# Nanobody design against a TetR-like protein

The target was a TetR-like C-terminal domain-containing protein from Streptosporangiaceae.

Target sequence: MPDRIAGWERLFDHVDRHHRLYAALLGRRGDPSFSARLREHCVELARDRLRNVRDHNASDTGQEMPPGELELVFAANLTLTAIIWWLEQHRPLPARQMAEAVVRFATQGYFGALSLDVLPPRP

Starting nanobody, numbered sequentially: QVQLQESGGGLVEAGGSLRLSCLGSGLTSTFEIMGWFRQAPGKEREFVASIGEDGITINYADSVKGRFTISRDNAKNTVYLQMSSLKPEDTAVYYCAGILKDFNLVWGQGTQVTVSS

A model of the two together, with the target as the first chain:
């Protein structure tokens, strides 16, 4: 199976290859229209993942579900913020580790990503 | 292979003007965003200006706002930088950049601008 983070890993790899432009484009003196377009890409990345999850589940129920626009916006801004932090810190982690962290936070929330369980452990 | 080529650099006296051009080639479509960066000796490359495909989403670095104007011609895949009221601190190599769909990045080779006092 293609892994669940492949789209995010490709994004971080791309940013890594062009990190000086992205650092300049995403920083304080950067380009707000570029940031907005990157955010739009991150929304589509999250939407594609959500669509794939629902397609796998839809064969069981047949129900059409709402898009979850708020949650997509959160996932997109999380991703963008992670990219900006990563560039500001001079890329201290490999692209795959960044992708894994972003996806874990987006799917498990703050406490889950930090292993601060107020819920039962997952299998 | 997608390429960007700058032209129009040179030596100019303070207070003068120059117009830089950057031609894209090897494209099947237009750049999503085109822009200009500059790098003075011993310094980091810094953002100067950018312009979106719509031709109206334009951003300038604070240091050039009011003196530089960016524009583009999508039919020619060309971006321009009109520089006016030039100062010695504008001396740098100026680089064209373009962002393609999927965030592919293309840089030009750079053109030297030297502003004498």
């Amino acid at each position: 199976m293609p892994d669940r983070i492949a789209g995010w890993e490709r994004l971080f790899d791309h940013v890594d290859r062009h990190h000086r432009l992205y650092a300049a484009l995403l920083g304080r003196r950067g380009d707000p229209s570029f940031s907005a377009r990157l955010r739009e890409h991150c929304v589509e990345l999250a939407r594609d993942r959500l669509r794939n999850v629902r397609d796998h589940n839809a064969s069981d129920t047949g129900q059409e579900m709402p898009p979850g626009e708020l949650e997509l916006v959160f996932a997109a801004n999380l991703t963008l913020t992670a990219i900006i932090w990563w560039l500001e810190q001079h890329r201290p982690l490999p692209a795959r580790q960044m992708a894994e962290a972003v996806v874990r936070f987006a799917t498990q929330g703050y406490f889950g990503a930090l292993s601060l369980d107020v819920l039962p452990p997952r299998p | 292979q997608v390429q960007l080529q700058e032209s129009g650099g040179g030596l100019v006296e303070a207070g003068g003007s120059l117009r830089l051009s950057c031609l894209g080639s090897g494209l099947t479509s237009t750049f999503e965003i085109m822009g200009w960066f500059r790098q003075a000796p011993g310094k980091e490359r810094e953002f100067v200006a950018s312009i979106g495909e719509d031709g109206i989403t334009i951003n300038y670095a604070d240091s050039v706002k009011g003196r530089f104007t960016i524009s583009r011609d999508n039919a020619k895949n060309t971006v321009y930088l009109q520089m006016s009221s030039l100062k010695p601190e504008d001396t740098a190599v100026y680089y064209c950049a373009g962002i393609l769909k999927d965030f592919n990045l293309v840089w030009g080779q750079g053109t030297q601008v030297t502003v004498s006092s």

All structures and binding outcomes here were predicted by computer rather than measured.

## The CDR loops and the target's helices

The first step altered the binder by I33H, N104A and L105F. In CDR1, I33 had packed on target F34; in CDR3, N104 had grazed target H14, and L105 had rested on target H18 and L21. The predicted grip loosened. No reliable pose emerged, and no single mutation could be blamed.

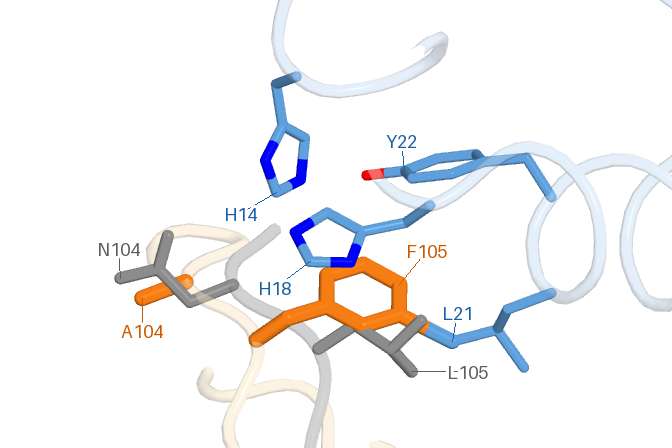
L105F and N104A near target H14, H18, L21 and Y22, with old side chains gray, new ones orange and target residues blue. Here and below, any dashes link polar atoms that lie close in one sampled model; the text goes by what most predictions agree on, which may be fewer bonds.

L105M changed only the leucine lying on target H18 and L21. The substitution was roughly neutral for predicted affinity and was not kept. Methionine retained both contacts and added target Y22, while binder F103 stopped packing on target H14. One flexible hydrophobic side chain apparently stood in for another.

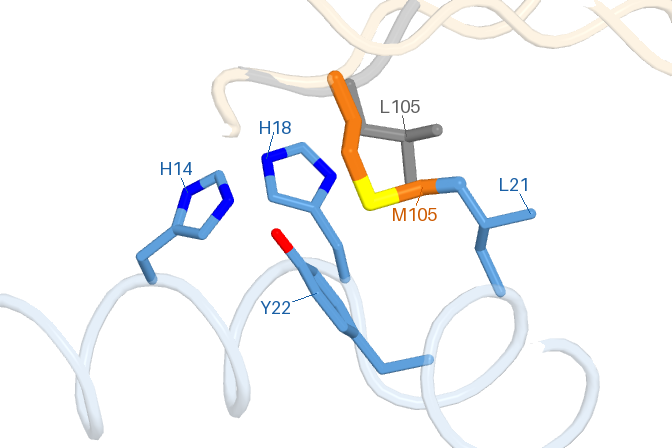
L105M beside target H14, H18, L21 and Y22.

Next came N59K, D102Y and L105A. Binder N59, in CDR2, had hydrogen-bonded to target D31, D102 had no stable contact, and L105 covered target H18 and L21. For predicted binding, the set was detrimental. No dependable pose was found; losing a hydrogen bond and trimming a packing residue may both have contributed.

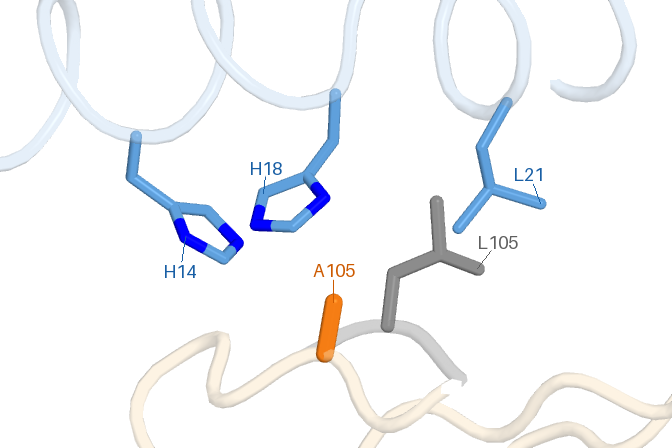
L105A near target H14, H18 and L21.

The binder was then altered by S29G, E32D and N104G. E32 had formed a salt bridge with target R37, N104 had brushed target H14, and S29 had no lasting contact. The modelled grip weakened, and the pose became uncertain. Two new glycines may have made the loops too flexible, though neither was tested alone.

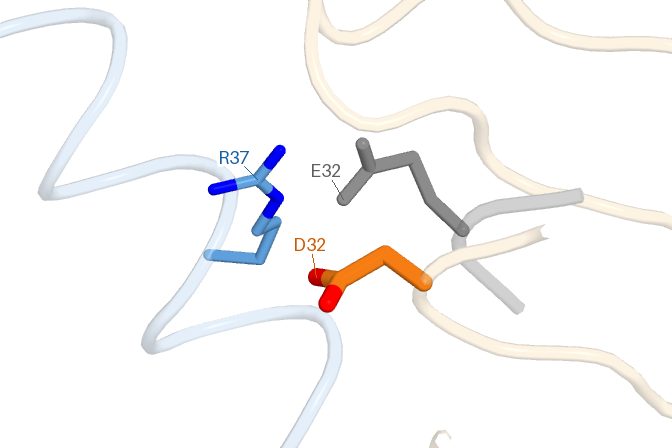
E32D with target R37.

I33T replaced the CDR1 isoleucine that lay against target F34. The substitution reduced predicted affinity and left no trustworthy pose. Threonine is also branched, but shorter and more polar, so it probably offered the aromatic ring too little nonpolar surface.

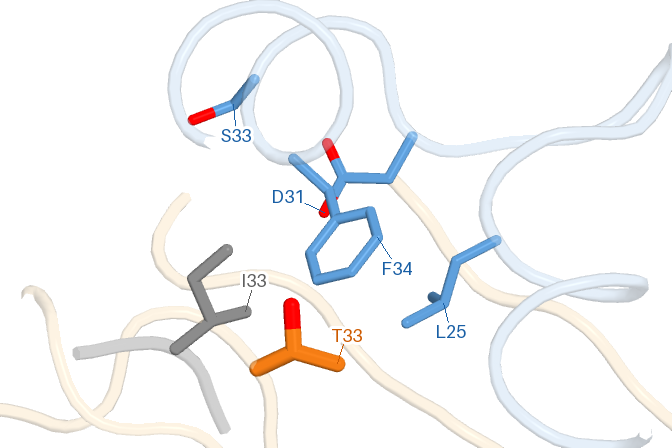
I33T among target L25, D31, S33 and F34.

I33W was paired with F103R. Binder I33 had touched target F34, while CDR3's F103 had packed on target H14, Y22, L38 and H41 and made backbone hydrogen bonds to the first two. For computed binding, the pair was detrimental, with no convincing pose. Tryptophan may have crowded its site, or arginine may have buried a charge where a ring had fitted.

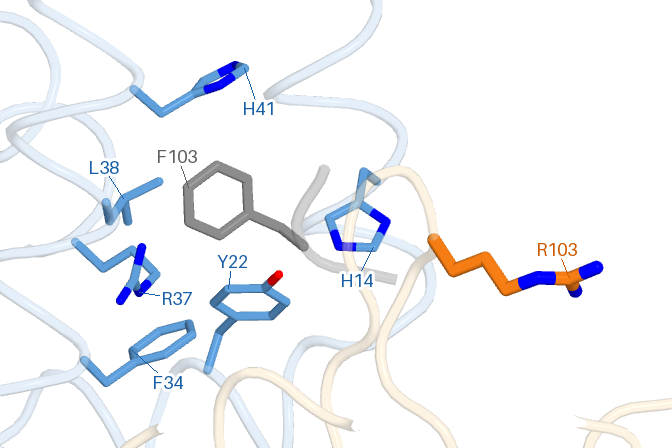
F103R, laid onto the earlier design's pose, near target H14, Y22, L38 and H41.

L105V shortened the binder side chain over target H18 and L21. The predicted grip stayed about as it was, and leucine was retained. Valine reached both residues, suggesting that a smaller hydrophobic group sufficed. Elsewhere, binder F47 gained packing on target G30 and binder N59 a hydrogen bond to target S33, while binder F103 lost its backbone bond to target Y22.

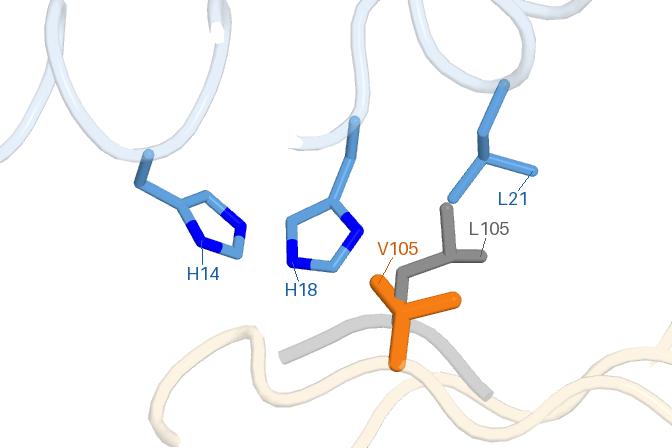
L105V beside target H14, H18 and L21.

## The target's D31 loop and the neighboring helical face

S50T added a methyl group to the CDR2 serine that hydrogen-bonded to target D31. The substitution lowered predicted affinity, and the binder could not be placed with confidence. Since threonine keeps the hydroxyl, its branch may have crowded the site or turned that hydroxyl away from the aspartate.

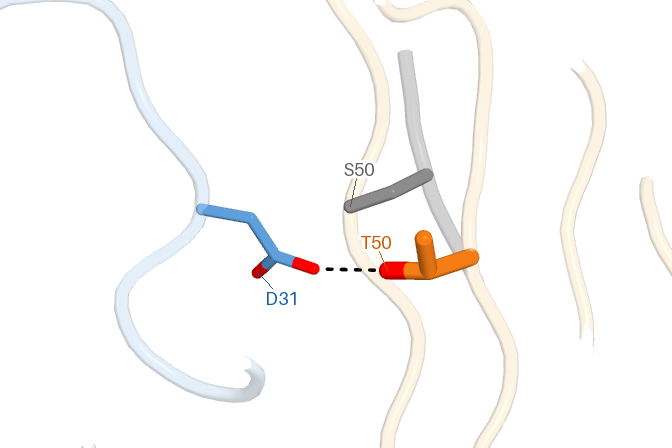
S50T with target D31.

F103Y and L105G changed the binder's ring among target H14, Y22, L38 and H41 and its leucine on target H18 and L21. For predicted binding, they were unfavorable, yielding no reliable pose. Tyrosine's hydroxyl may have lacked room, and glycine left no side chain to pack, but the effects were not separable.

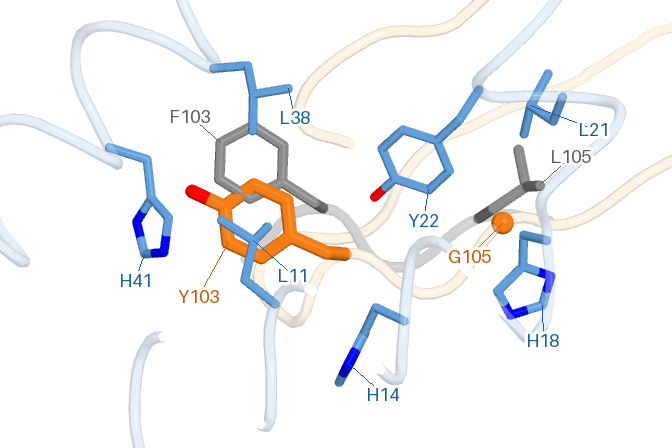
F103Y and L105G near target H14, H18, L21, Y22, L38 and H41.

The next step altered the binder by E32W, I99R and F103L. E32 had paired with target R37, CDR3's I99 had packed on target L25 and F34, and F103 had sat among target H14, Y22, L38 and H41. The computed grip slackened, and no clear pose remained. Removing a salt bridge, placing a charge on a hydrophobic patch and losing a ring were all plausible causes.

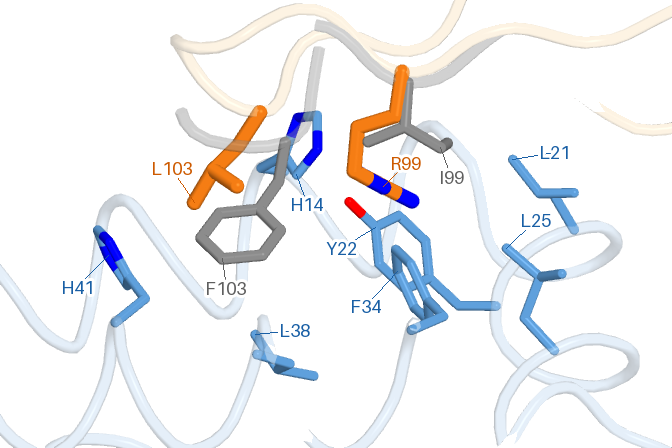
F103L and I99R, laid onto the earlier design's pose, near target Y22, L25, F34 and L38.

S29F, E32D and L105P followed. Binder S29 had no steady partner, E32 had packed on and salt-bridged target R37, and L105 had covered target H18 and L21. The substitutions enhanced predicted affinity, making this the best design so far. F29 made no stable contact, D32 kept the salt bridge without the packing, and P105 kept both of leucine's partners. Proline may have stiffened CDR3 while still offering a nonpolar surface, though no mutation was isolated. The gains at binder F47 and N59 seen with L105V recurred, and binder F103 lost its packing on target H14. E32D had also belonged to a set that fared worse, which showed how little a group reveals about one member.

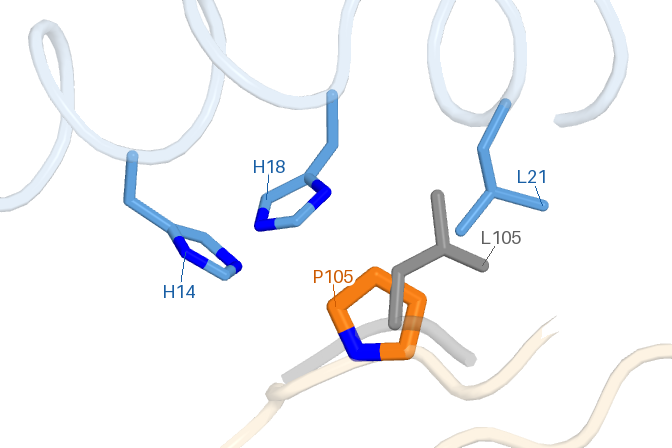
L105P beside target H14, H18 and L21.

On this new background came A97S, F103V and P105A. Binder A97 had grazed target L21, P105 had rested on target H18 and L21, and F103 now packed on target R37, L38 and H41. For predicted binding, the set was strongly detrimental and gave no dependable pose. Valine probably could not fill the ring's space, and alanine would have given up proline's rigidity.

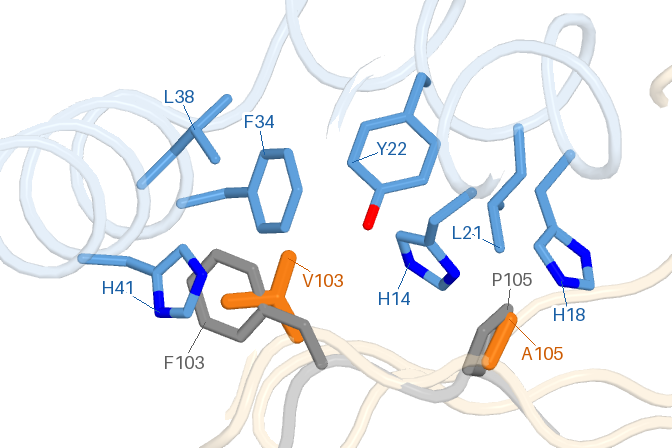
F103V and P105A near target H18, L21, L38 and H41.

## Around target F34 and the rim of the interface

The binder was altered by I33M alone, at the isoleucine touching target F34. Its predicted grip tightened greatly, and this became the best design so far. Methionine packed on the same residue, so the contacts alone did not explain the gain. Its longer, unbranched, nonpolar chain may have fitted the ring more closely than isoleucine or threonine could.

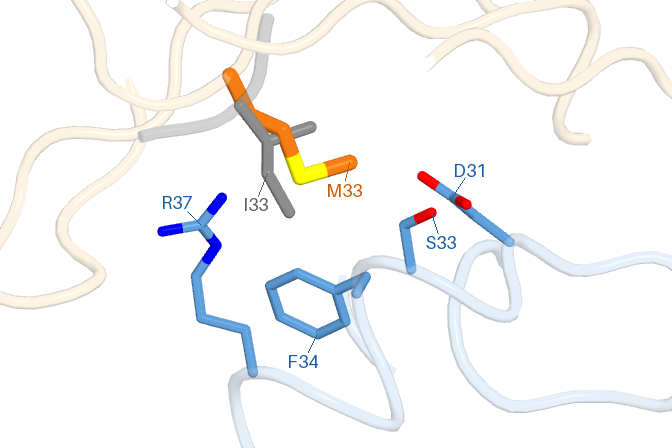
I33M among target D31, S33, F34 and R37.

T57S, I99R and P105Q came together. Binder T57 had skimmed target S33, I99 now lay on target L21 and F34, and P105 on target H18 and L21. The substitutions sharply reduced predicted affinity, leaving no credible pose. A likely cause was the arrival of charged and polar groups at two hydrophobic contacts.

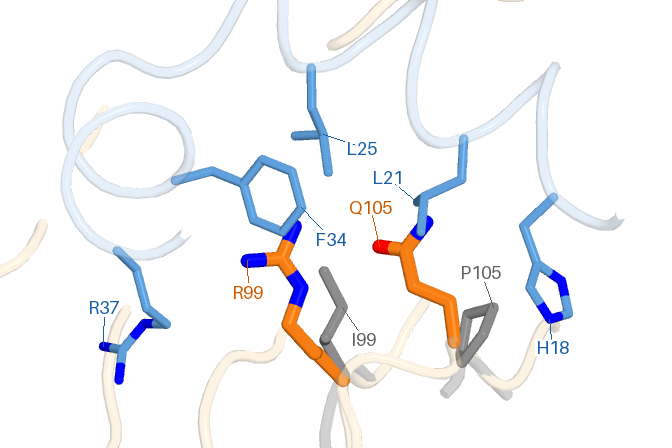
I99R and P105Q, laid onto the earlier design's pose, near target H18, L21, L25 and F34.

N59V replaced the binder asparagine that hydrogen-bonded to target D31 and S33 and packed on target D31 and P32. For modelled binding, it was detrimental. Valine only packed on target D31. Having no polar group, it could form neither hydrogen bond, which probably accounted for the loss.

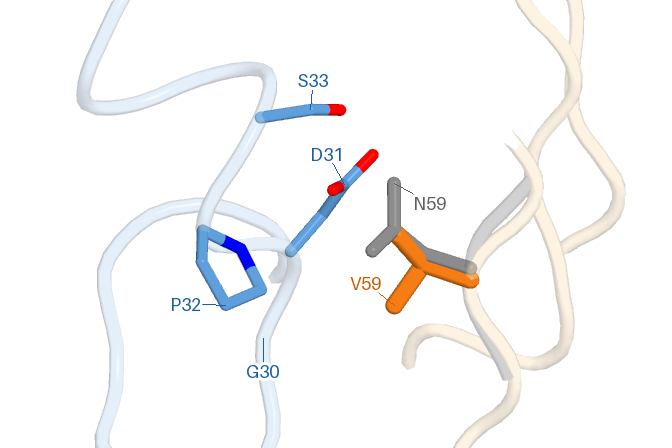
N59V beside target G30, D31, P32 and S33.

The binder was next altered by G55R in CDR2 and L100F in CDR3, where neither old residue steadily touched the target. The predicted grip tightened, and both mutations entered the best design so far. R55 made no lasting contact and F100 only brushed target R37, so the contacts offered little explanation and neither mutation could be credited alone.

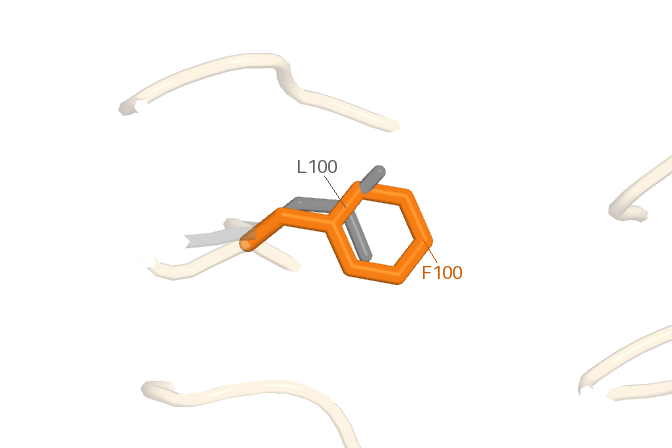
L100F, with no target residue close enough to be drawn.

I99G removed the binder side chain packed on target L21 and F34. The substitution greatly reduced predicted affinity. Glycine made no steady contact, and binder F100 instead packed on target L21, L25 and F34. Binder M33 lost a contact it had by then made with target L25, and binder R45 lost one with target R20. The neighboring ring was apparently a poor replacement for isoleucine.

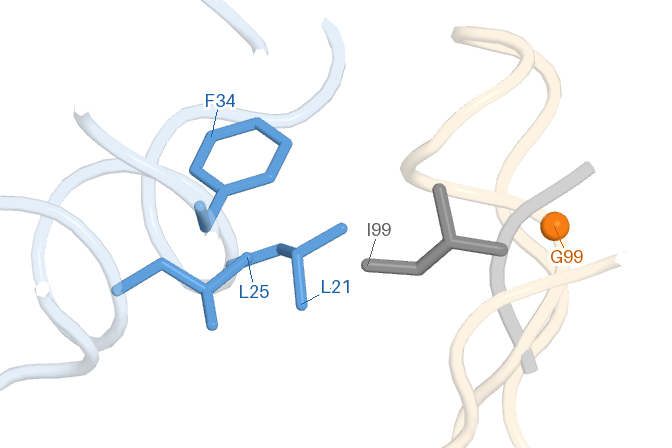
I99G near target L21, L25 and F34.

M33K and I99Y changed the binder's methionine on target L25 and F34 and its isoleucine on target L21 and F34. For predicted binding, the pair was very harmful, and no reliable pose was found. Lysine's charge, tyrosine's bulk or both probably disrupted this hydrophobic patch.

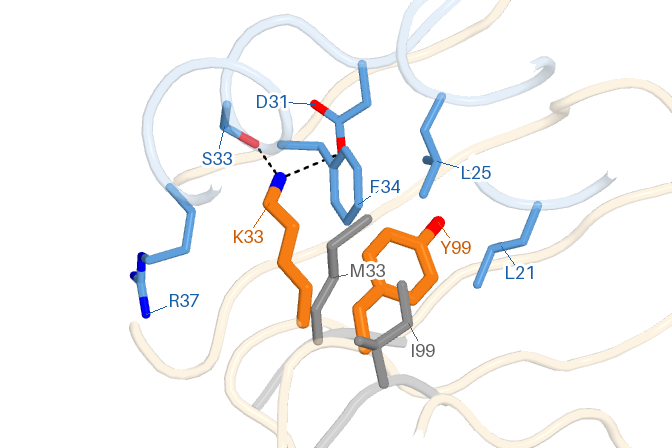
I99Y and M33K near target L21, L25, F34 and R37.

## What the target wanted

The best design overall carried S29F, E32D, I33M, G55R, L100F and L105P. It was predicted to bind far better than the start, with a confidently modelled interface.

Its sequence: QVQLQESGGGLVEAGGSLRLSCLGSGLTFTFDMMGWFRQAPGKEREFVASIGEDRITINYADSVKGRFTISRDNAKNTVYLQMSSLKPEDTAVYYCAGIFKDFNPVWGQGTQVTVSS

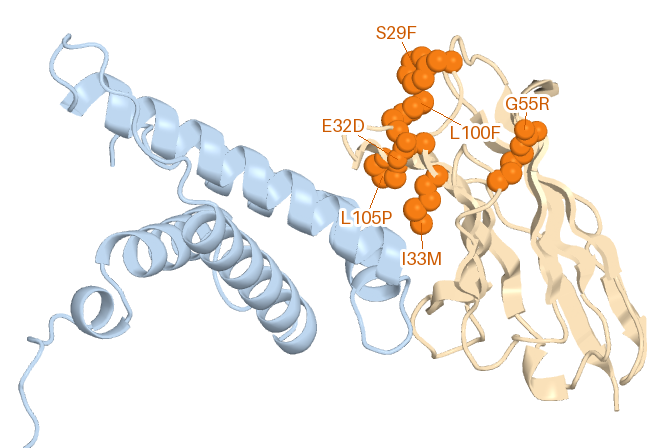
The whole final complex, with the target pale blue, the binder pale orange and side chains differing from the start as orange spheres.

The predictions favored nonpolar cover over target L21, L25 and F34, supplied by binder M33 and I99 with framework F37, F47 and W107. Methionine at 33 gave the clearest single gain. Binder F103 lay among target H14, F34, R37, L38 and H41, and every variant replacing it fared worse, though always alongside other mutations. At binder 105, leucine, methionine and valine were comparable, and proline belonged to an improved set.

Around this core, the predictions favored an acidic binder residue 32 facing target R37, a small serine at 50 bonding to target D31, and asparagine at 59 bonding to target D31 and S33. They argued against threonine at binder 33 or 50, valine at 59 and glycine at 99 and, less directly, against charged or oversized side chains on the hydrophobic patch.